# Fitting a helical minibinder to YwnA

A phenylalanine near the start of the YwnA chain stands at one end of a long, largely hydrophobic surface edged with charged side chains. This protein, an HTH-type transcriptional regulator from Bacteroidota, is the target for a 65-residue minibinder that presents two helices to that surface.

Target sequence: MVKSRFAIATHILTVLAHIKDGWVSSDLIAKSLNINPVLVRKEISNLKRNNLIICKEGKGGGSKLALPTSKITLGDIFNTIKENHVFAFAKNEPCPECYVGNQIKECLTPIFENVDQAVFNELNKTSLKEFSNNFCMEKDSKKIMN

Starting binder: GMSSKEKQIARLESVISLLEEMLEELDEMEEKADEEDREIIEEIEDSLEYKITILEDLIDMLEEQ

Folding the sequences together gives this model.
């Protein structure tokens, strides 16, 4: 079952990728996720702030993708999450009396400083188009509507 | 040949494996560290574990199809 903010955001965008015409209500998205609509609306607000979706207020409103599915990556989604932690290792000065051997620390420090970038770079290889194609459009649409 | 879904899962599992290897190396460093360095190492480990969790969530989504 989908629980993390990242998985919720990814699922929202997958739903929007499959419903190409019109605006999709947050209630429909919440039904698809089987998750509290409050959490869905919170994440929709975040995705809007990060320019991955656009929203229309009022009757007949909702959300839709701001970009084609080929121009959105799992890396882009990763970057929108507030809990996306930047390593503090380089910003929190290393203890000057660190017990770890100097050579080991020097070899590992660049890797640790770049872990978020490494994860992003790998996620950036998978587009929303590629990811969303794993889900059957007609079956998923009927499930989502029910 | 591997399906697109299987290729996506393999790609995600490869990243998880690298992160798990980094956690093992950090665990060894933690055994030698003083208290301040240990706290820094624990913060890095928490960050890596969070990333593994999000990658596993994506794999779960793909496998539920």
């Amino acid at each position: 079952m989908v629980k993390s903010r990242f998985a919720i955001a990814t699922h929202i965008l997958t739903v929007l990728a499959h419903i190409k015409d019109g605006w999709v209500s947050s209630d429909l998205i919440a039904k698809s996720l089987n998750i509290n609509p409050v959490l869905v609306r919170k994440e929709i607000s975040n995705l809007k702030r990060n320019n991955l979706i656009i929203c229309k207020e009022g009757k007949g409103g909702g959300s839709k993708l701001a970009l084609p599915t080929s121009k959105i990556t799992l890396g882009d989604i990763f970057n929108t999450i507030k809990e996306n932690h930047v390593f503090a290792f380089a910003k929190n000065e290393p203890c000057p009396e660190c017990y770890v051997g100097n050579q080991i620390k020097e070899c590992l420090t660049p890797i640790f400083e770049n872990v978020d970038q490494a994860v992003f770079n790998e996620l950036n290889k998978t587009s929303l188009k590629e990811f969303s194609n794993n889900f059957c459009m007609e079956k998923d649409s009927k499930k989502i509507m029910n | 040949g591997m399906s697109s879904k299987e290729k996506q899962i393999a790609r995600l599992e490869s990243v998880i494996s690298l992160l798990e290897e980094m956690l093992e190396e950090l665990d060894e460093m933690e055994e030698k560290a003083d208290e301040e360095d240990r706290e820094i190492i624990e913060e890095i480990e928490d960050s890596l574990e969070y990333k593994i969790t999000i990658l596993e969530d994506l794999i779960d989504m793909l496998e539920e199809q």

All structures and effects on binding described here are computed, not measured. Each design adds a mutation to the incumbent, the best binder so far, and mutations always refer to binder positions.

## Design 1: M22F

The first mutation is M22F, and the resulting binder is predicted to hold the target about as tightly as the incumbent. On binder helix 1, both methionine and phenylalanine rest against target I111 and V115. The ring apparently offers this aliphatic patch nothing that the flexible chain does not, and M22 stays.

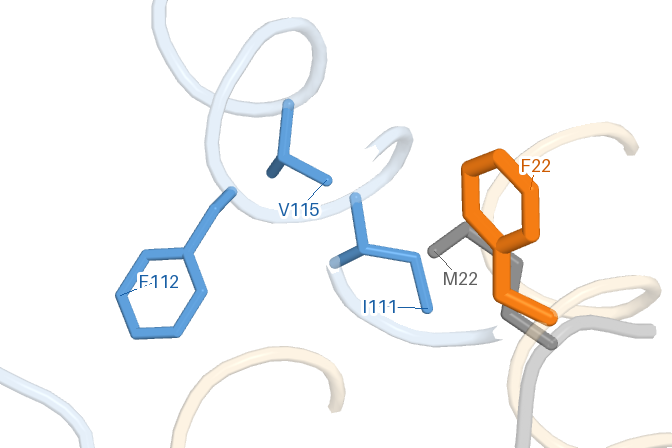
M22F beside target I111, F112 and V115, with the old side chain in gray, the new one in orange and target residues in blue. Each close-up shows one of several predicted models, with close polar atoms joined by dashes; the discussion ignores those that don't recur across predictions.

## Design 2: L58Q

Predicted affinity after L58Q is sharply reduced. The leucine, on binder helix 2, lies against target F6 and T10, whereas the glutamine variant cannot be placed reliably on the target. A plausible cause is the cost of burying a polar amide in hydrophobic surroundings. L58 is retained.

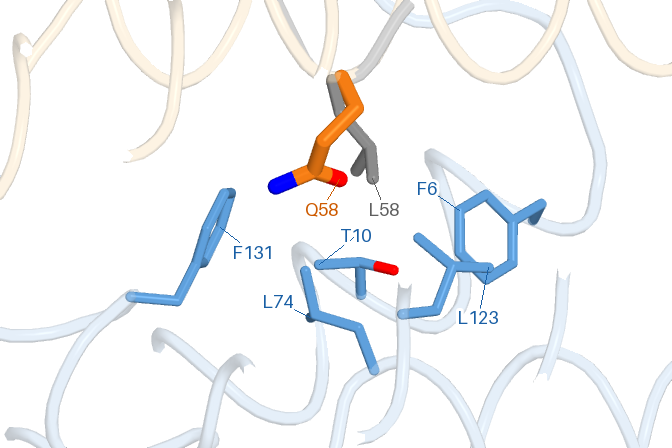
L58Q laid onto the earlier design's pose, near target F6, T10, L74, L123 and F131.

## Design 3: V15L

Should the binder carry V15L, its affinity is expected to rise substantially. On helix 1, the valine meets target E122, while the longer leucine reaches target A118 and V119, probably better partners for a nonpolar side chain.

The pose also shifts, so the benefit may extend beyond this position. Binder L12 now meets target E122, and binder Q8 gives up its hydrogen bonds to target N134 and the E130 backbone for one to T126. Binder R11 comes close to the similarly charged target K125. The V15L design becomes the incumbent.

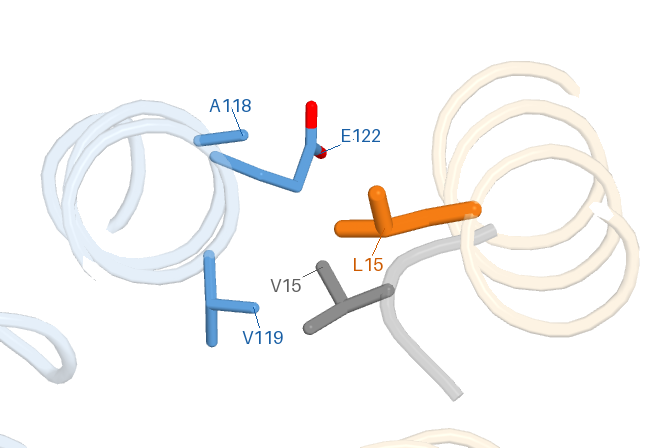
V15L with target A118, V119 and E122.

## Design 4: Y50F

With Y50F, the binder likely ranks alongside the incumbent. The tyrosine on helix 2 touches target I81, and phenylalanine adds contact with target K82 and E83. Neither losing the hydroxyl nor brushing these charged loop residues seems to matter much, so Y50 remains.

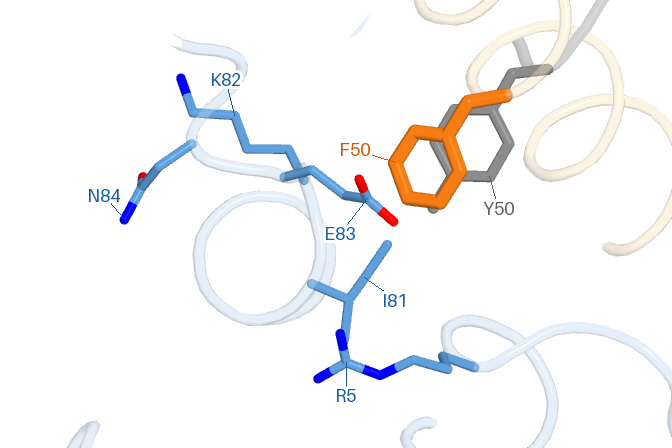
Y50F near target I81, K82 and E83.

## Design 5: L26Q

When L26Q is introduced into the incumbent, predicted binding declines steeply. The leucine on helix 1 sits against target L108, but glutamine finds no lasting partner. Nearby, binder I40 and I44 lose touch with target K105 and F89, respectively. Replacing a leucine-to-leucine contact with a polar group seems to loosen this end of the interface, and L26 is kept.

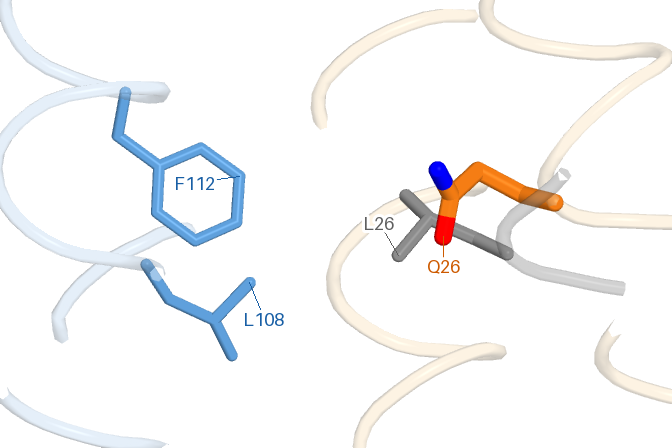
L26Q beside target L108 and F112.

## Design 6: D57E

Evaluating D57E suggests much poorer binding. The aspartate on helix 2 forms hydrogen bonds to the side chain and backbone of target S4 and touches target A7. Glutamate preserves these interactions, so the contacts do not explain the loss. Its extra methylene may make the same bonds harder to form without strain. D57 stays.

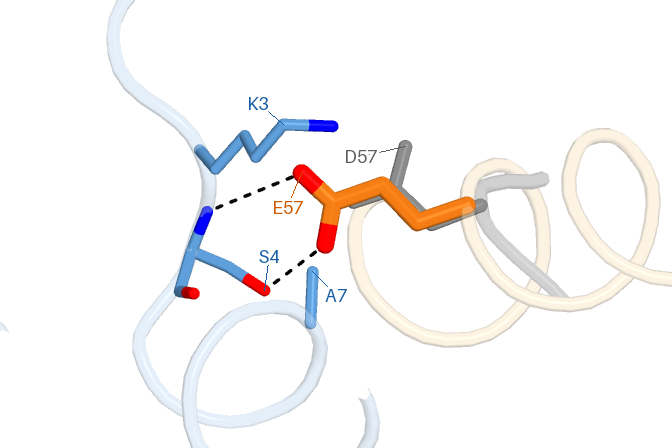
D57E with target K3, S4 and A7.

## Design 7: Q8N

The Q8N variant is predicted to be a far looser binder than the incumbent. Glutamine on helix 1 makes a hydrogen bond to target T126, while asparagine only grazes target T126 and N134. Contacts between binder L12 and target E122, and between binder M61 and target F6, also disappear. The amide is unchanged but sits on a shorter stalk, which suggests that reach is the problem. Q8 is retained.

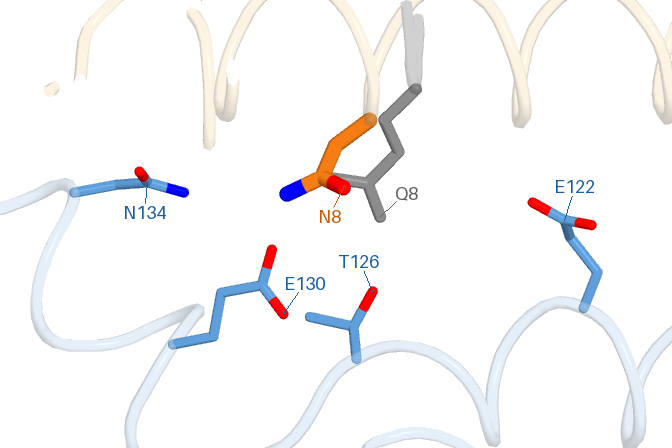
Q8N near target E122, T126, E130 and N134.

## Design 8: D57L

Computed affinity after D57L is greatly reduced. Leucine cannot reproduce the aspartate's hydrogen bonds to target S4 and makes no persistent contact of its own. The distant bond between binder Q8 and target T126 is lost too. Together with D57E, this suggests that the position needs both polar chemistry and the length of aspartate, which stays.

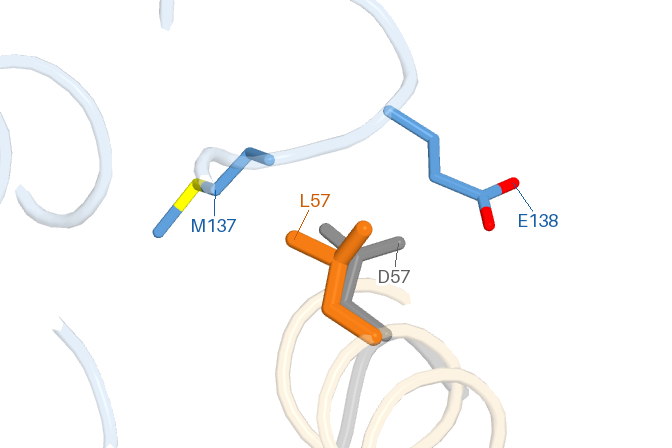
D57L, with the old binder laid onto the new pose, near target M137 and E138.

## Design 9: I54V

If the binder carries I54V, its affinity is expected to hold steady. Isoleucine on helix 2 contacts target F6, F78 and I81. Valine, one carbon smaller, loses I81 but still meets both aromatic rings, which may be enough. With no clear advantage to the change, I54 remains.

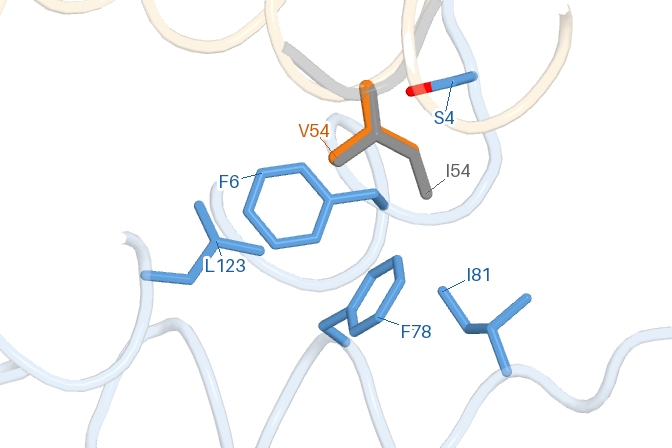
I54V among target F6, F78 and I81.

## Design 10: L58F

With L58F, the predicted ranking is about level with the incumbent. In the current pose, binder L58 contacts target L74, and phenylalanine extends this to target L123 and F131. The pocket appears to accept a larger hydrophobic group without rewarding it, a reminder that added contact need not add affinity. L58 is kept.

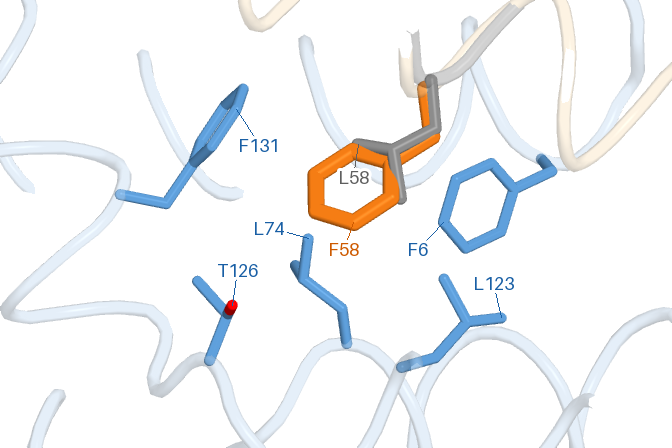
L58F among target F6, L74, L123 and F131.

## Design 11: D37E

When D37E is introduced, modelled binding declines. The aspartate, early in helix 2, lies against target I104, whereas glutamate meets target V100 instead. Binder E43 also loses contact with target F89. Since the charge is the same, the longer side chain may simply fit less well, though the contacts give no firm explanation. D37 stays.

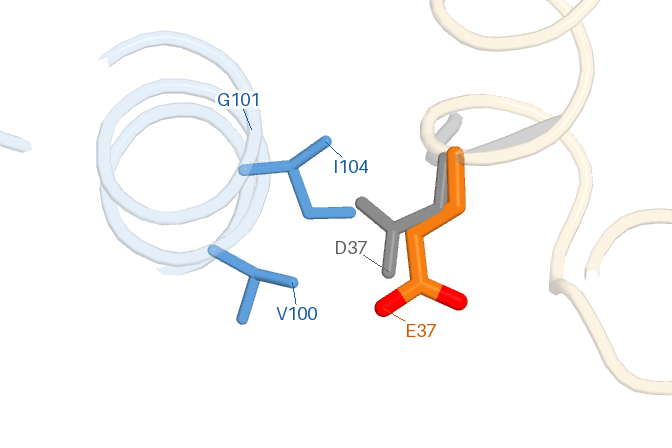
D37E near target V100, G101 and I104.

## Design 12: I44G

Assessing I44G suggests better binding. The isoleucine on helix 2 contacts target F89 and L108, while glycine, with no side chain, only skims target F87 and F112. On helix 1, however, binder L26 gains contact with target F112 and binder M29 with target I104.

Glycine usually destabilizes a helix and gives up hydrophobic contact, but here removing bulk may let neighboring residues settle against the target. The design carrying both V15L and I44G becomes the incumbent.

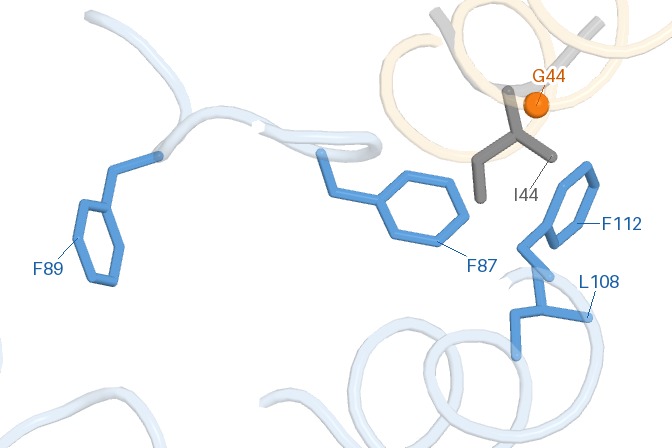
I44G beside target F87, F89, L108 and F112.

## Design 13: L48H

L48H yields a binder predicted to be looser than the incumbent. Leucine on helix 2 spans target F112 and V115, but histidine keeps only F112, and neighboring binder S47 loses its contact with that ring. The flat, polar imidazole is probably a poorer match for this hydrophobic patch. L48 is retained.

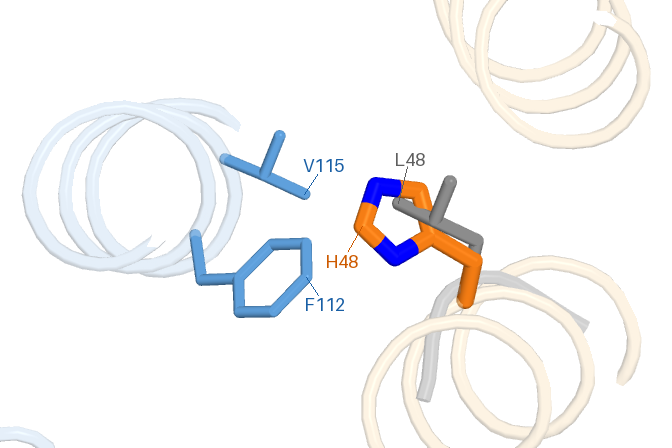
L48H with target F112 and V115.

## Design 14: E36S

Predicted affinity after E36S is essentially unchanged. The glutamate on helix 2 has only a glancing contact with target N102, and serine is similarly marginal near target G101. Binder I40 and E43 pick up target F89 without evident benefit. Position 36 seems peripheral, and E36 remains.

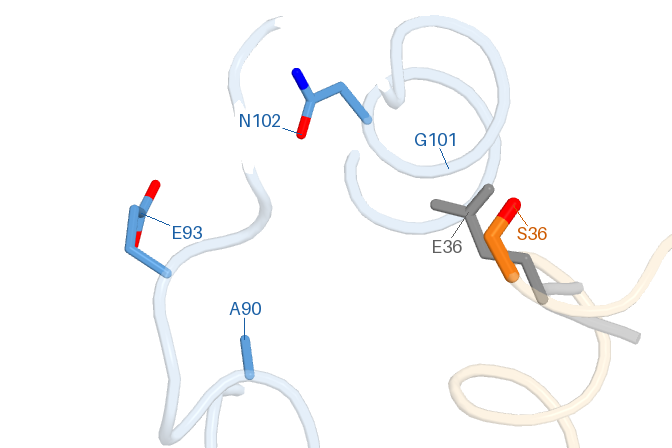
E36S near target G101 and N102.

## Design 15: E39Q

Should the binder carry E39Q, its computed affinity stays about the same. Glutamate on helix 2 hardly reaches target A90, whereas the neutral glutamine leans against target F89. Neither the charge nor this new loop contact appears to count for much, so E39 stays.

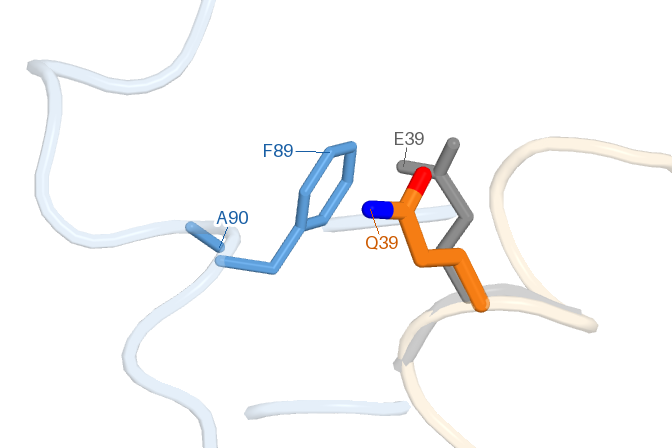
E39Q beside target F89 and A90.

## Design 16: Y50E

With Y50E, the binder again likely ranks beside the incumbent. The tyrosine now touches target I81 and E83 and donates a hydrogen bond to the I81 backbone. Glutamate maintains no target contact, although binder K51 gains one with target F78. Since phenylalanine is also tolerated, position 50 seems to contribute less than its contacts imply. Y50 is kept.

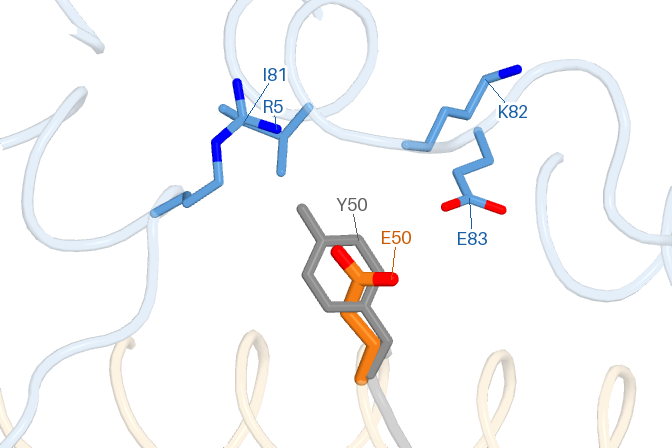
Y50E near target R5, I81, K82 and E83.

## Design 17: L58M

When L58M is introduced, predicted binding holds steady. Methionine keeps the leucine's contact with target L74 and also reaches target F6 and L123. Leucine, phenylalanine and methionine thus fare alike while glutamine fares far worse, suggesting that hydrophobicity matters more here than shape. L58 remains.

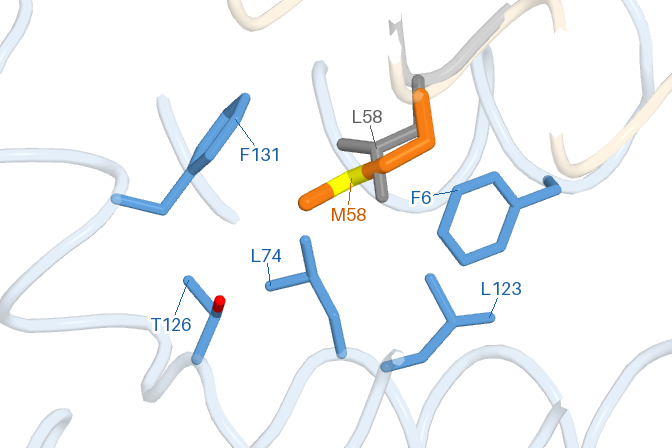
L58M among target F6, L74 and L123.

## Design 18: R11K

Modelling R11K suggests poorer binding. Arginine on helix 1 forms a salt bridge with target E122, despite lying near the positive target K125. Lysine avoids that close approach and still touches E122, but loses the salt bridge. The longer reach and broad guanidinium group of arginine probably outweigh the repulsion, and R11 stays.

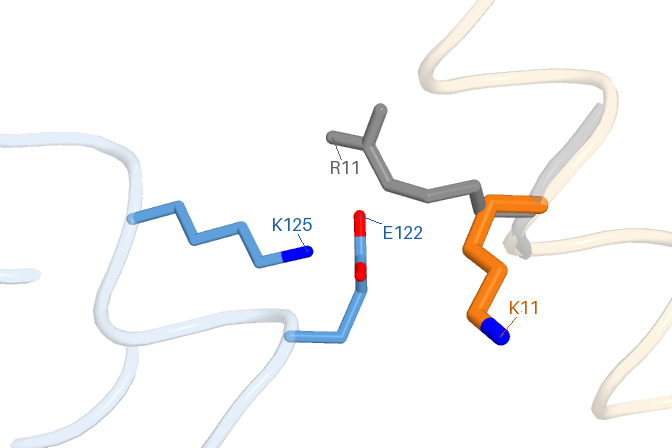
R11K with target E122 and K125.

## The resulting binder

The best design overall carries V15L and I44G. Its interface is modelled with confidence, and it is predicted to bind far better than the starting binder.

Final binder: GMSSKEKQIARLESLISLLEEMLEELDEMEEKADEEDREIIEEGEDSLEYKITILEDLIDMLEEQ

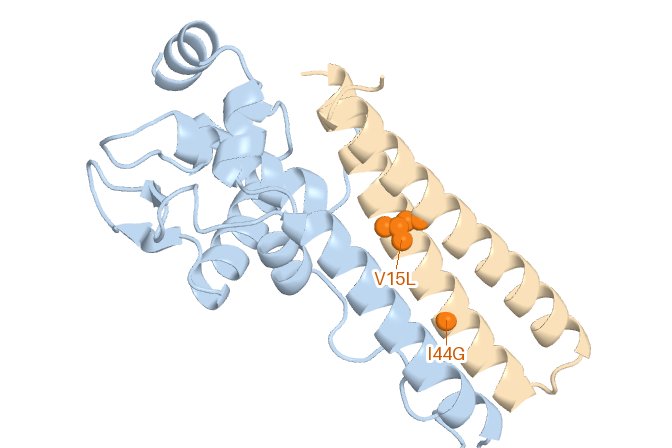
The whole final complex, with the target in pale blue, the binder in pale orange and the positions that differ from the start as orange spheres.

## What YwnA asks of a binder

The predictions favor a hydrophobic stripe running along both binder helices. Leucine suits position 15, against target A118 and V119; position 26, against target L108 and F112; and position 48, against target F112 and V115. Binder position 58, near target L74, accepts leucine, methionine or phenylalanine. Polar replacements at 26, 48 and 58 all lower predicted affinity. More bulk is not always favored, however: at binder position 44, facing the target's aromatic rings, glycine is preferred to isoleucine.

Around this stripe, the predictions favor polar side chains of particular lengths: binder Q8 for target T126, binder R11 for target E122 and binder D57 for target S4. Aspartate is also preferred to glutamate at binder position 37. Binder positions 22, 36, 39, 50 and 54 tolerate the alternatives tried. The changes to avoid are polar groups at the main hydrophobic contacts and seemingly conservative swaps that alter the reach of a well-placed polar side chain.